Designing a minibinder against a DUF2118 domain-containing protein

The starting design is a helical minibinder of 79 residues, and its target is a DUF2118 domain-containing protein from Thermoprotei. All structures and binding outcomes here are computed predictions, not laboratory measurements.

Target sequence: MEKYNYPEVFVKGLHNGKYCIVQTNNEFYLIEKERLGRDVDRNKVYTNIIYEEILNYVDLVEARIQIDTIVVPEFTLDKKELKGIFVKKDTPLCLIEVKGIQPYVFIKEGDNIDEKDKIAYTITGKGEVRVTKSPCKGIVLLVINLPWEQPEKYILAVVSKDDAREIIIRKS

Starting binder sequence: HLSQPELVAGAYRHLLREGLFFPLVAAFKARVEREFHGGQDRSIADASGEELAEYARFYREEKPLWIDSLVAEYLRYLQ

Here is the predicted structure of the unmutated complex.
């Protein structure tokens, strides 16, 4: 079966990641962090972090992203252009938890979904297949698996199309 | 013609009826943990945050392959 590229997430500012996205004149450019100048404007730079660590920037109670974030659903260095989803700090997120014995989530970052769309199956402790339907409409921002949890868990985040900006990130 | 999610649900139900689902899930999880650790018997439950993230990436790559194998077996059963 075909392998897919792992999603990457970039958050505003300088962090320990290897790559940055630099915003200039409403365009976005991917650059290695080591190639940034010393006086870079931190308000125009986004650094990659470990994908699952984006949960540290999600307010799970208020359901909001806590930092300007760019999600790149299919990150690769082999293309001239990458698609990204930009959300501003404090953007509301529709958070969906899916947990069970071997949950199957069949949406991915960047997908458009509607309310009541089937998005996952789980197995209950009684051995029943249960369907999860989306409570919201929008663009899938995050699909985070926590496979070490008992039972296995996913945390999904959906953002309204009105609150997200789809961007093109150019490789220089 | 059934969609991929419908085939997965069918495969899961088939394996549940045969009493095979829970043993196969356990075997898959054990195999993935062992492969992640280079063949060593170590538990991911004791791993640090960065190692957990690396494991999540590895698991996300392995799980679709395993599910595809379950669907393939289910399709052969239906013939």
């Amino acid at each position: 079966m075909e392998k897919y590229n792992y999603p990457e997430v970039f958050v505003k500012g300088l962090h320990n990641g290897k790559y940055c996205i630099v915003q200039t004149n409403n365009e976005f450019y991917l650059i290695e962090k080591e190639r940034l100048g010393r006086d870079v404007d931190r308000n125009k730079v986004y650094t990659n972090i470990i994908y699952e660590e984006i949960l540290n920037y999600v307010d799970l109670v208020e359901a909001r992203i806590q930092i300007d974030t760019i999600v790149v659903p299919e990150f690769t260095l082999d293309k001239k252009e990458l698609k990204g989803i930009f959300v501003k700090k404090d953007t509301p997120l529709c958070l969906i938890e899916v947990k069970g014995i071997q949950p199957y989530v069949f949406i991915k970052e960047g997908d458009n979904i509607d309310e009541k769309d089937k998005i996952a199956y789980t197995i209950t402790g009684k051995g029943e297949v249960r369907v999860t339907k989306s409570p919201c409409k929008g663009i899938v921002l995050l699909v985070i698996n926590l496979p070490w949890e008992q039972p296995e868990k996913y945390i999904l985040a959906v953002v309204s199309k009105d609150d997200a900006r789809e961007i093109i990130i150019r490789k220089s | 013609h059934l969609s991929q999610p419908e085939l997965v649900a069918g495969a899961y139900r088939h394996l549940l009826r045969e009493g095979l689902f829970f043993p196969l899930v356990a075997a898959f999880k054990a195999r993935v943990e062992r492969e992640f650790h280079g063949g060593q018997d170590r538990s991911i439950a004791d791993a640090s945050g960065e190692e957990l993230a690396e494991y999540a990436r590895f698991y996300r790559e392995e799980k679709p392959l395993w599910i595809d194998s379950l669907v393939a077996e289910y399709l052969r059963y239906l013939q």

The binder's helix 1 lies against the target's Y104, F106, Y121, I123 and V129. Helix 2 meets target I101, Q102 and I123 and reaches E152. Helix 3 runs past target W148 and P147, the acidic E8, E109 and E152, and the tyrosines Y4 and Y6. Each candidate makes one or two substitutions in the running best, which is initially the starting design.

1. How does F28V, in the binder's helix 2, affect predicted binding? Result: The modelled interaction gets much weaker. F28 only grazes target Q102, yet with valine the binder cannot be placed reliably. So small a contact hardly explains the loss; the ring may instead support the binder's own fold. The starting design remains the running best.

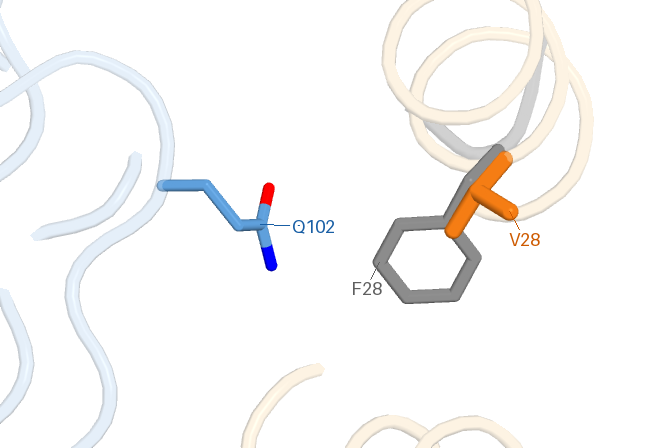
F28V near target Q102, with the old side chain gray, the new one orange and the target's residues blue. Each close-up shows one of several predicted models, with close polar atoms joined by dashes; some don't hold up in repeat predictions, and the text doesn't count them.

2. What follows from pairing A53Y with R57N in helix 3? Result: A large predicted loss, and neither is kept. Binder A53 brushes target I50 and E52, while R57 rests against target Y6 and forms a salt bridge with E8. Neither replacement holds a consistent contact. The binder shifts, its P5 leaving target Y121 and its Y12 losing both Y104 and a hydrogen bond to the Q102 backbone. Removing the charge pair is a plausible cause, though this candidate cannot separate the substitutions.

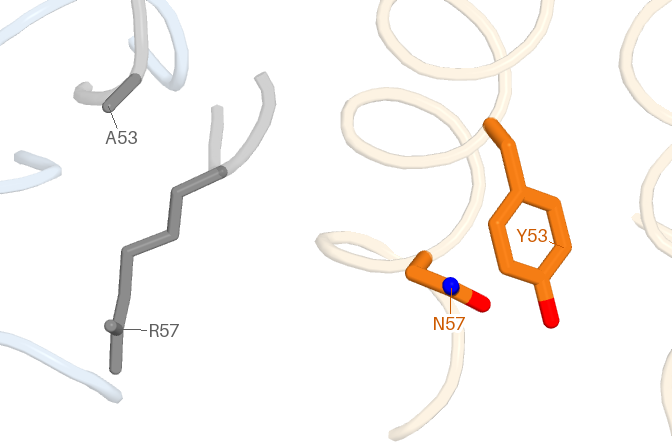
R57N and A53Y, with the earlier binder overlaid on the candidate's pose and no target residue near enough to draw.

3. How does the binder fare with L16Q in helix 1 and K29R in helix 2? Result: It comes out behind in the prediction, so both are dropped. Binder L16 touches target I123 and G127, whereas glutamine retains only G127. R29 preserves the lysine's salt bridge to target E152. A polar amide probably suits the hydrophobic I123 less well, but the arginine may contribute too.

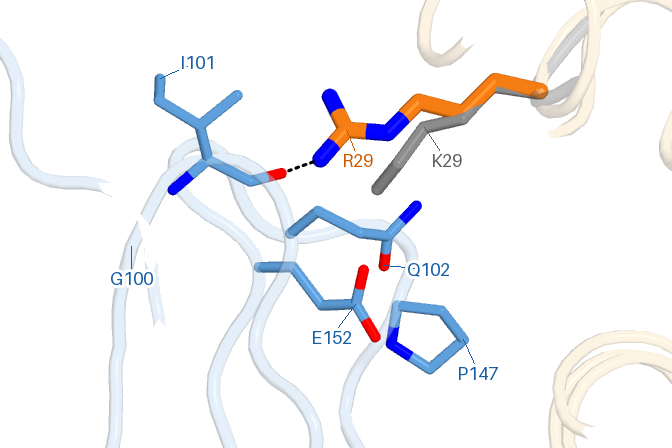
K29R beside target G100, I101, Q102, P147 and E152.

4. What does R60W do in helix 3? Result: It is expected to reduce affinity sharply and is discarded. Binder R60 lies against target Y4, Y6 and P7, forms a salt bridge with E109, and hydrogen-bonds to Y4 and the V143 backbone. Tryptophan lacks the charge and flexible reach for this arrangement. The binder adopts a different pose, with W60 against target I101, Q102 and I123.

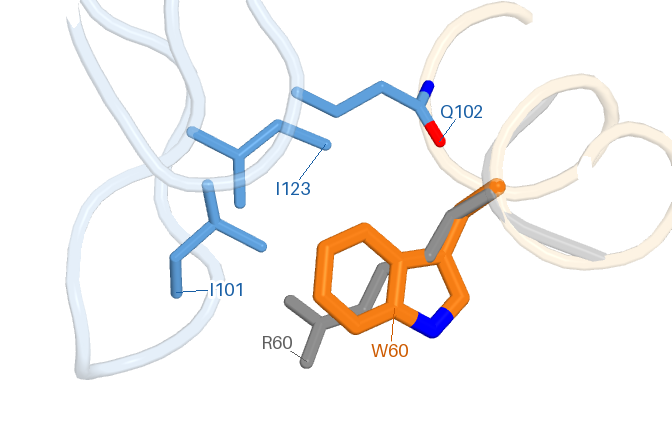
R60W with target I101, Q102 and I123, the earlier binder overlaid on the candidate's pose.

5. What happens when helix 3 carries A53E and Y59F? Result: The pair is predicted to impair binding severely and is not retained. No trustworthy pose emerges. Binder Y59 normally sits against target P147 and E152 and hydrogen-bonds to Q102 and E152, using a hydroxyl that phenylalanine lacks. A53E also puts an acid near target E52, where it could be repelled. Either change might be responsible.

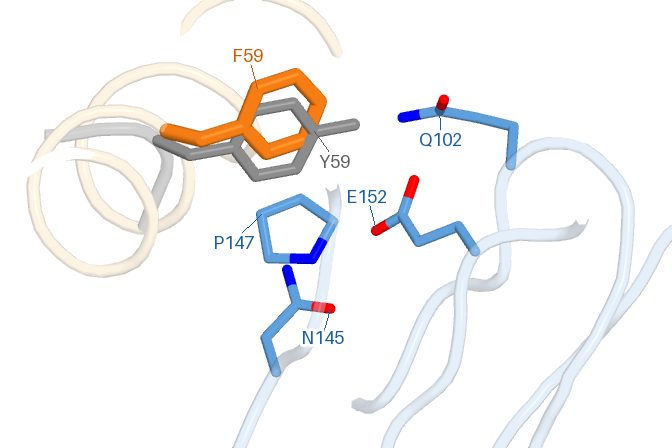
Y59F among target Q102, N145, P147 and E152, with the candidate overlaid on the earlier design's pose.

6. How does Y59F perform alone? Result: It falls far behind in the prediction, leaving the running best unchanged. Again the binder finds no dependable placement, so this substitution is sufficient without A53E. Since only the hydroxyl is removed, its hydrogen bonding to target Q102 and E152 appears to supply something the ring alone cannot.

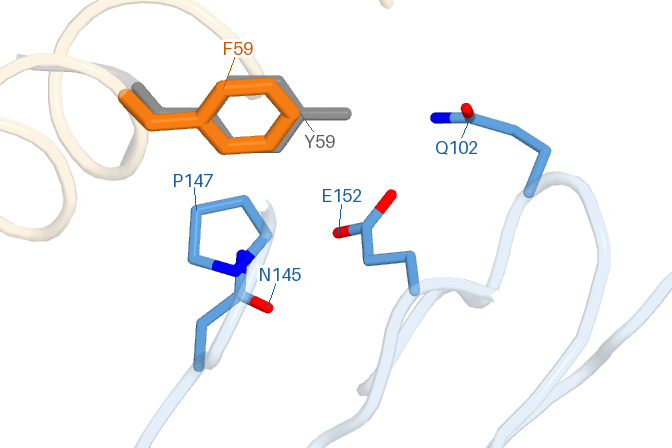
Y59F alone, beside target Q102, N145, P147 and E152.

7. What is the effect of R57T in helix 3? Result: The modelled interaction gets far weaker, and arginine stays. Threonine keeps neither the contact with target Y6 nor the salt bridge to E8. The pose moves, pulling binder P5 off target Y121 and binder L16 off I123 and G127. As with asparagine in candidate 2, a short neutral residue here accompanies a displaced binder, suggesting that R57 helps set its orientation.

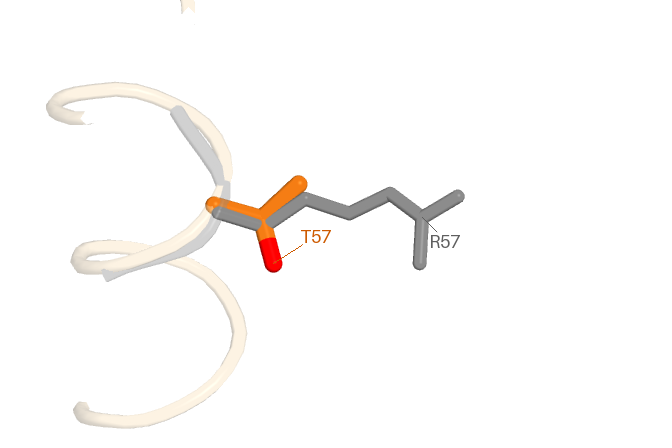
R57T, with the earlier binder overlaid on the candidate's pose and no target residue within drawing range.

8. Where do E6R and R13Y, both in helix 1, leave the design? Result: Far behind in the prediction, so neither carries forward. Binder position 6 skims target Y121 before and after, and Y13 meets target V129 as R13 does. Binder A53 even gains contact with target I50. These contacts do not account for the loss, which cannot be assigned to either substitution.

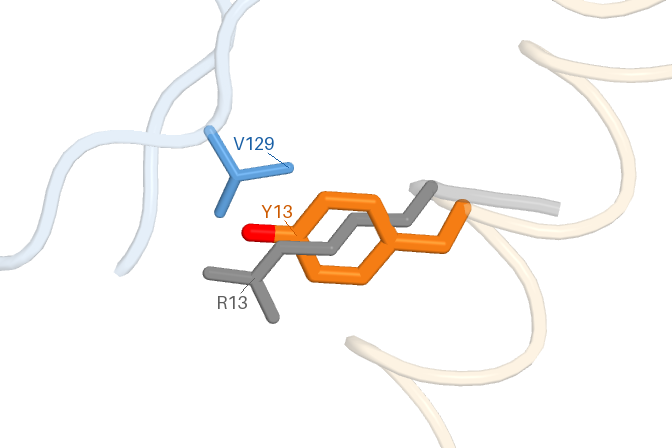
R13Y next to target V129.

9. What comes of P5W in helix 1 with L52V in helix 3? Result: A large predicted loss, and the pair is set aside. Binder W5 keeps the proline's partners, target F106 and Y121, and adds K118. V52 still meets target W148, and binder E61 gains target Y6. The added contacts leave the loss unexplained, although replacing a rigid proline near a helix start, or introducing the weak helix former valine, could unsettle the binder.

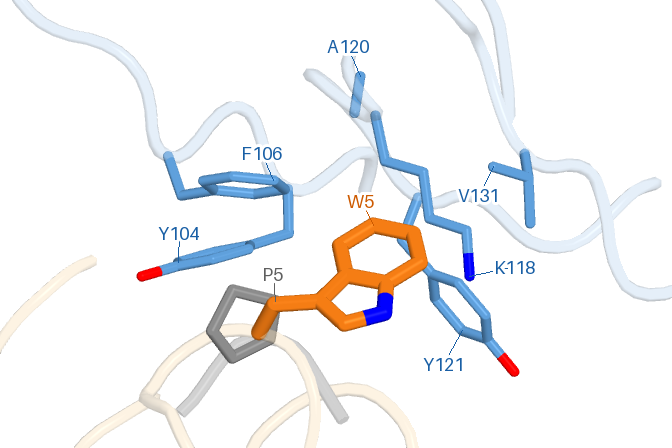
P5W among target Y104, F106, K118, A120, Y121 and V131.

10. How does F28Y in helix 2 compare with the running best? Result: It is predicted to impair binding greatly, and phenylalanine stays. The light touch of binder F28 on target Q102 gives way to a complex that cannot be modelled with confidence. With both valine and tyrosine faring poorly, the position may need phenylalanine's particular size and nonpolar character, perhaps for packing within the binder.

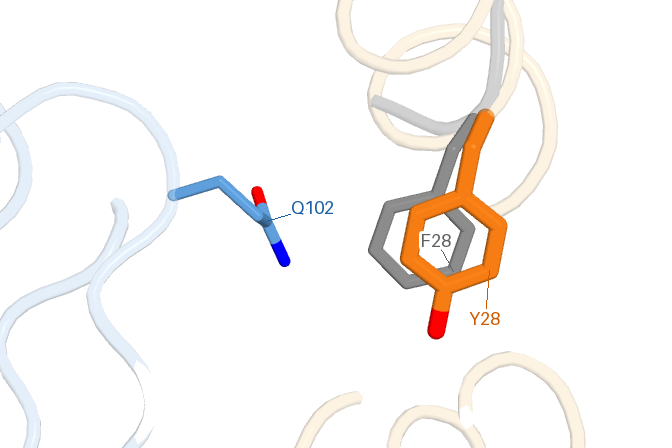
F28Y near target Q102, with the candidate overlaid on the earlier design's pose.

11. What do E61N and I67V do together in helix 3? Result: They are expected to reduce affinity substantially and are dropped. Binder E61 has no lasting target partner, while N61 grazes target Y4 and Y6. V67 still touches target Y104, as I67 does. Binder P64 gains target Y4, but binder Y12 loses its hydrogen bond to the target's Q102 backbone. That bond may matter, though neither substitution can be singled out.

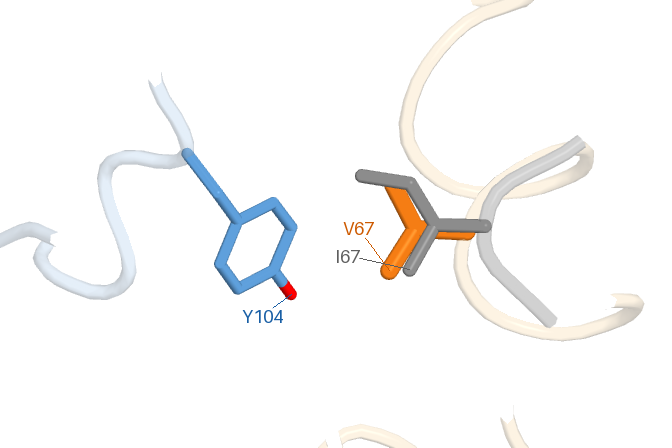
I67V beside target Y104.

12. What is the outcome of L52R in helix 3? Result: A predicted gain, making this the running best. Like leucine, binder R52 lies against target W148. New contacts form between binder I44, in a loop, and W148, and between binder Y59 and target N145. Arginine's long chain and flat, charged tip can suit a tryptophan ring, and may seat this end of the binder more closely.

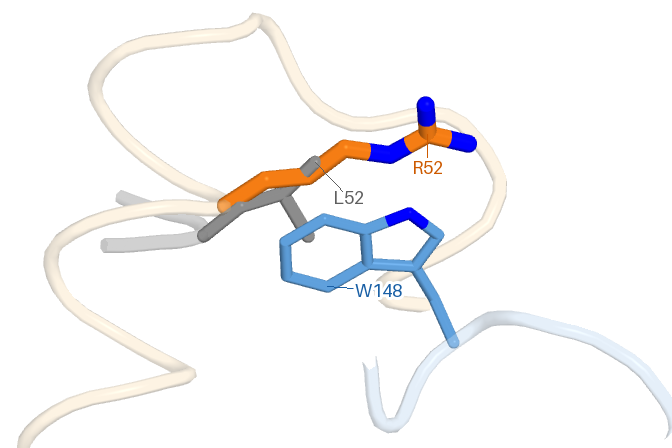
L52R beside target W148.

13. With R52 in place, what do V8W in helix 1 and A53Y in helix 3 bring? Result: The modelled interaction gets weaker, and neither is adopted. Binder W8 touches target Y104 as valine does. Y53 presses against target I50, E52, E53 and W148, a patch alanine only skims. Binder A56 trades target E52 for P147. The extra bulk may disturb the fit, but the contacts do not reveal which substitution is costly.

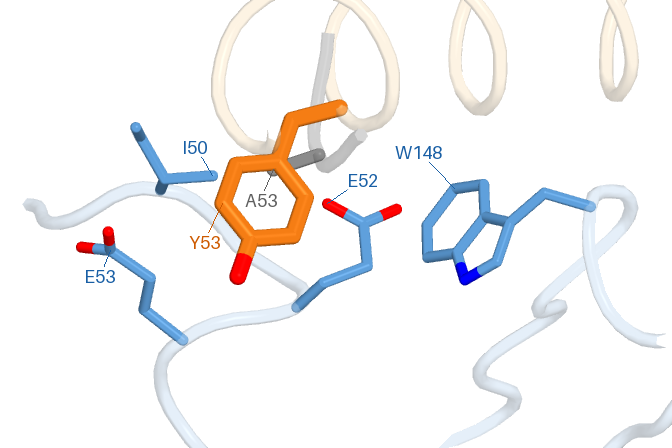
A53Y among target I50, E52, E53 and W148.

14. How does the design respond to F22L in helix 2 and E61R in helix 3? Result: It comes out ahead in the prediction and becomes the running best, retaining R52. Binder F22 contacts target I101 and I123, while L22 keeps only I101. Binder E61, which in the preceding design rests on target Y4, becomes an arginine that brushes target E2. Exchanging negative for positive charge near that acid could help, but the contacts give no clear explanation and neither substitution is tested alone.

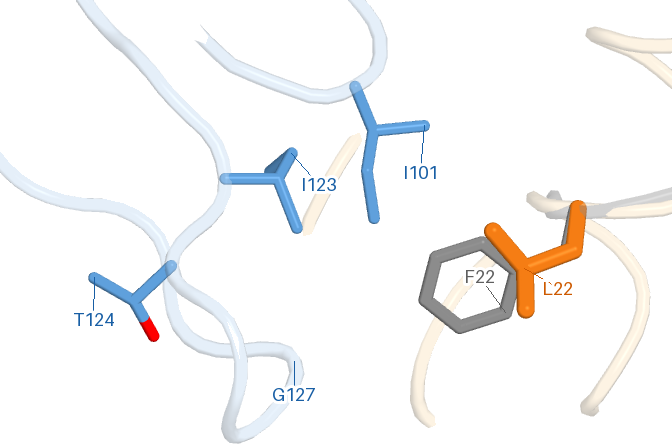
F22L near target I101, I123, T124 and G127.

15. What does R60Q do in helix 3 of this design? Result: It is expected to reduce affinity and is not kept. Binder R60 contacts target Y6 and P7, pairs with E109 and hydrogen-bonds to the V143 backbone. The shorter, neutral glutamine only grazes target Y6 and N145. Together with R60W, this suggests that the site needs arginine's reach and positive charge.

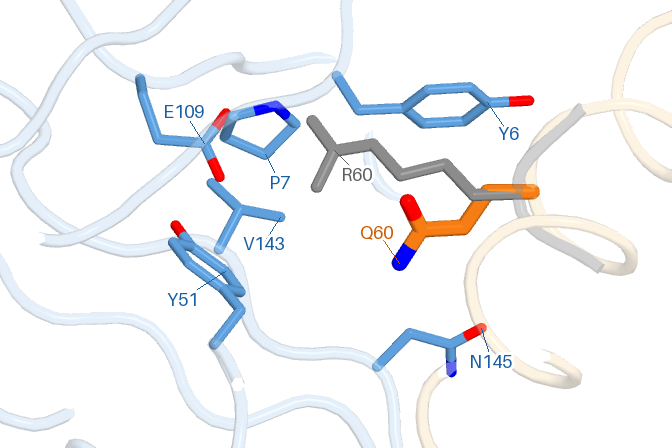
R60Q among target Y6, P7, Y51, E109, V143 and N145.

The best design overall is candidate 14, carrying F22L, L52R and E61R. Its interface is modelled with confidence, and it is predicted to bind better than the starting design.

Final binder sequence: HLSQPELVAGAYRHLLREGLFLPLVAAFKARVEREFHGGQDRSIADASGEERAEYARFYRREKPLWIDSLVAEYLRYLQ

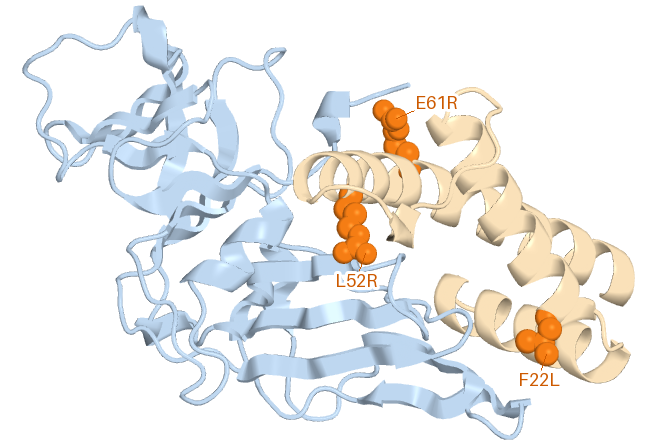
The final complex, with the target pale blue, the binder pale orange and the side chains that differ from the start as orange spheres.

For this target, the predictions favor long, positively charged side chains on the binder's helix 3: R57 for target E8, R60 for E109 and the V143 backbone, and R52 against W148. They also favor tyrosine at binder position 59, hydrogen-bonding to target E152, and phenylalanine at 28. Binder K29 and K63 pair with E152 as well, while P5, Y12, L16, F21, L22 and I67 cover the largely hydrophobic surface around target I101, Y104, F106, Y121 and I123; none of these is tested alone.

The predictions argue against neutral replacements at binder positions 57 and 60, removing the Y59 hydroxyl, and valine or tyrosine at 28. Large aromatics at 5, 8, 13 and 53 and glutamine at 16 are also disfavored, though only as members of pairs. On this surface, added contact does not by itself mean stronger predicted binding.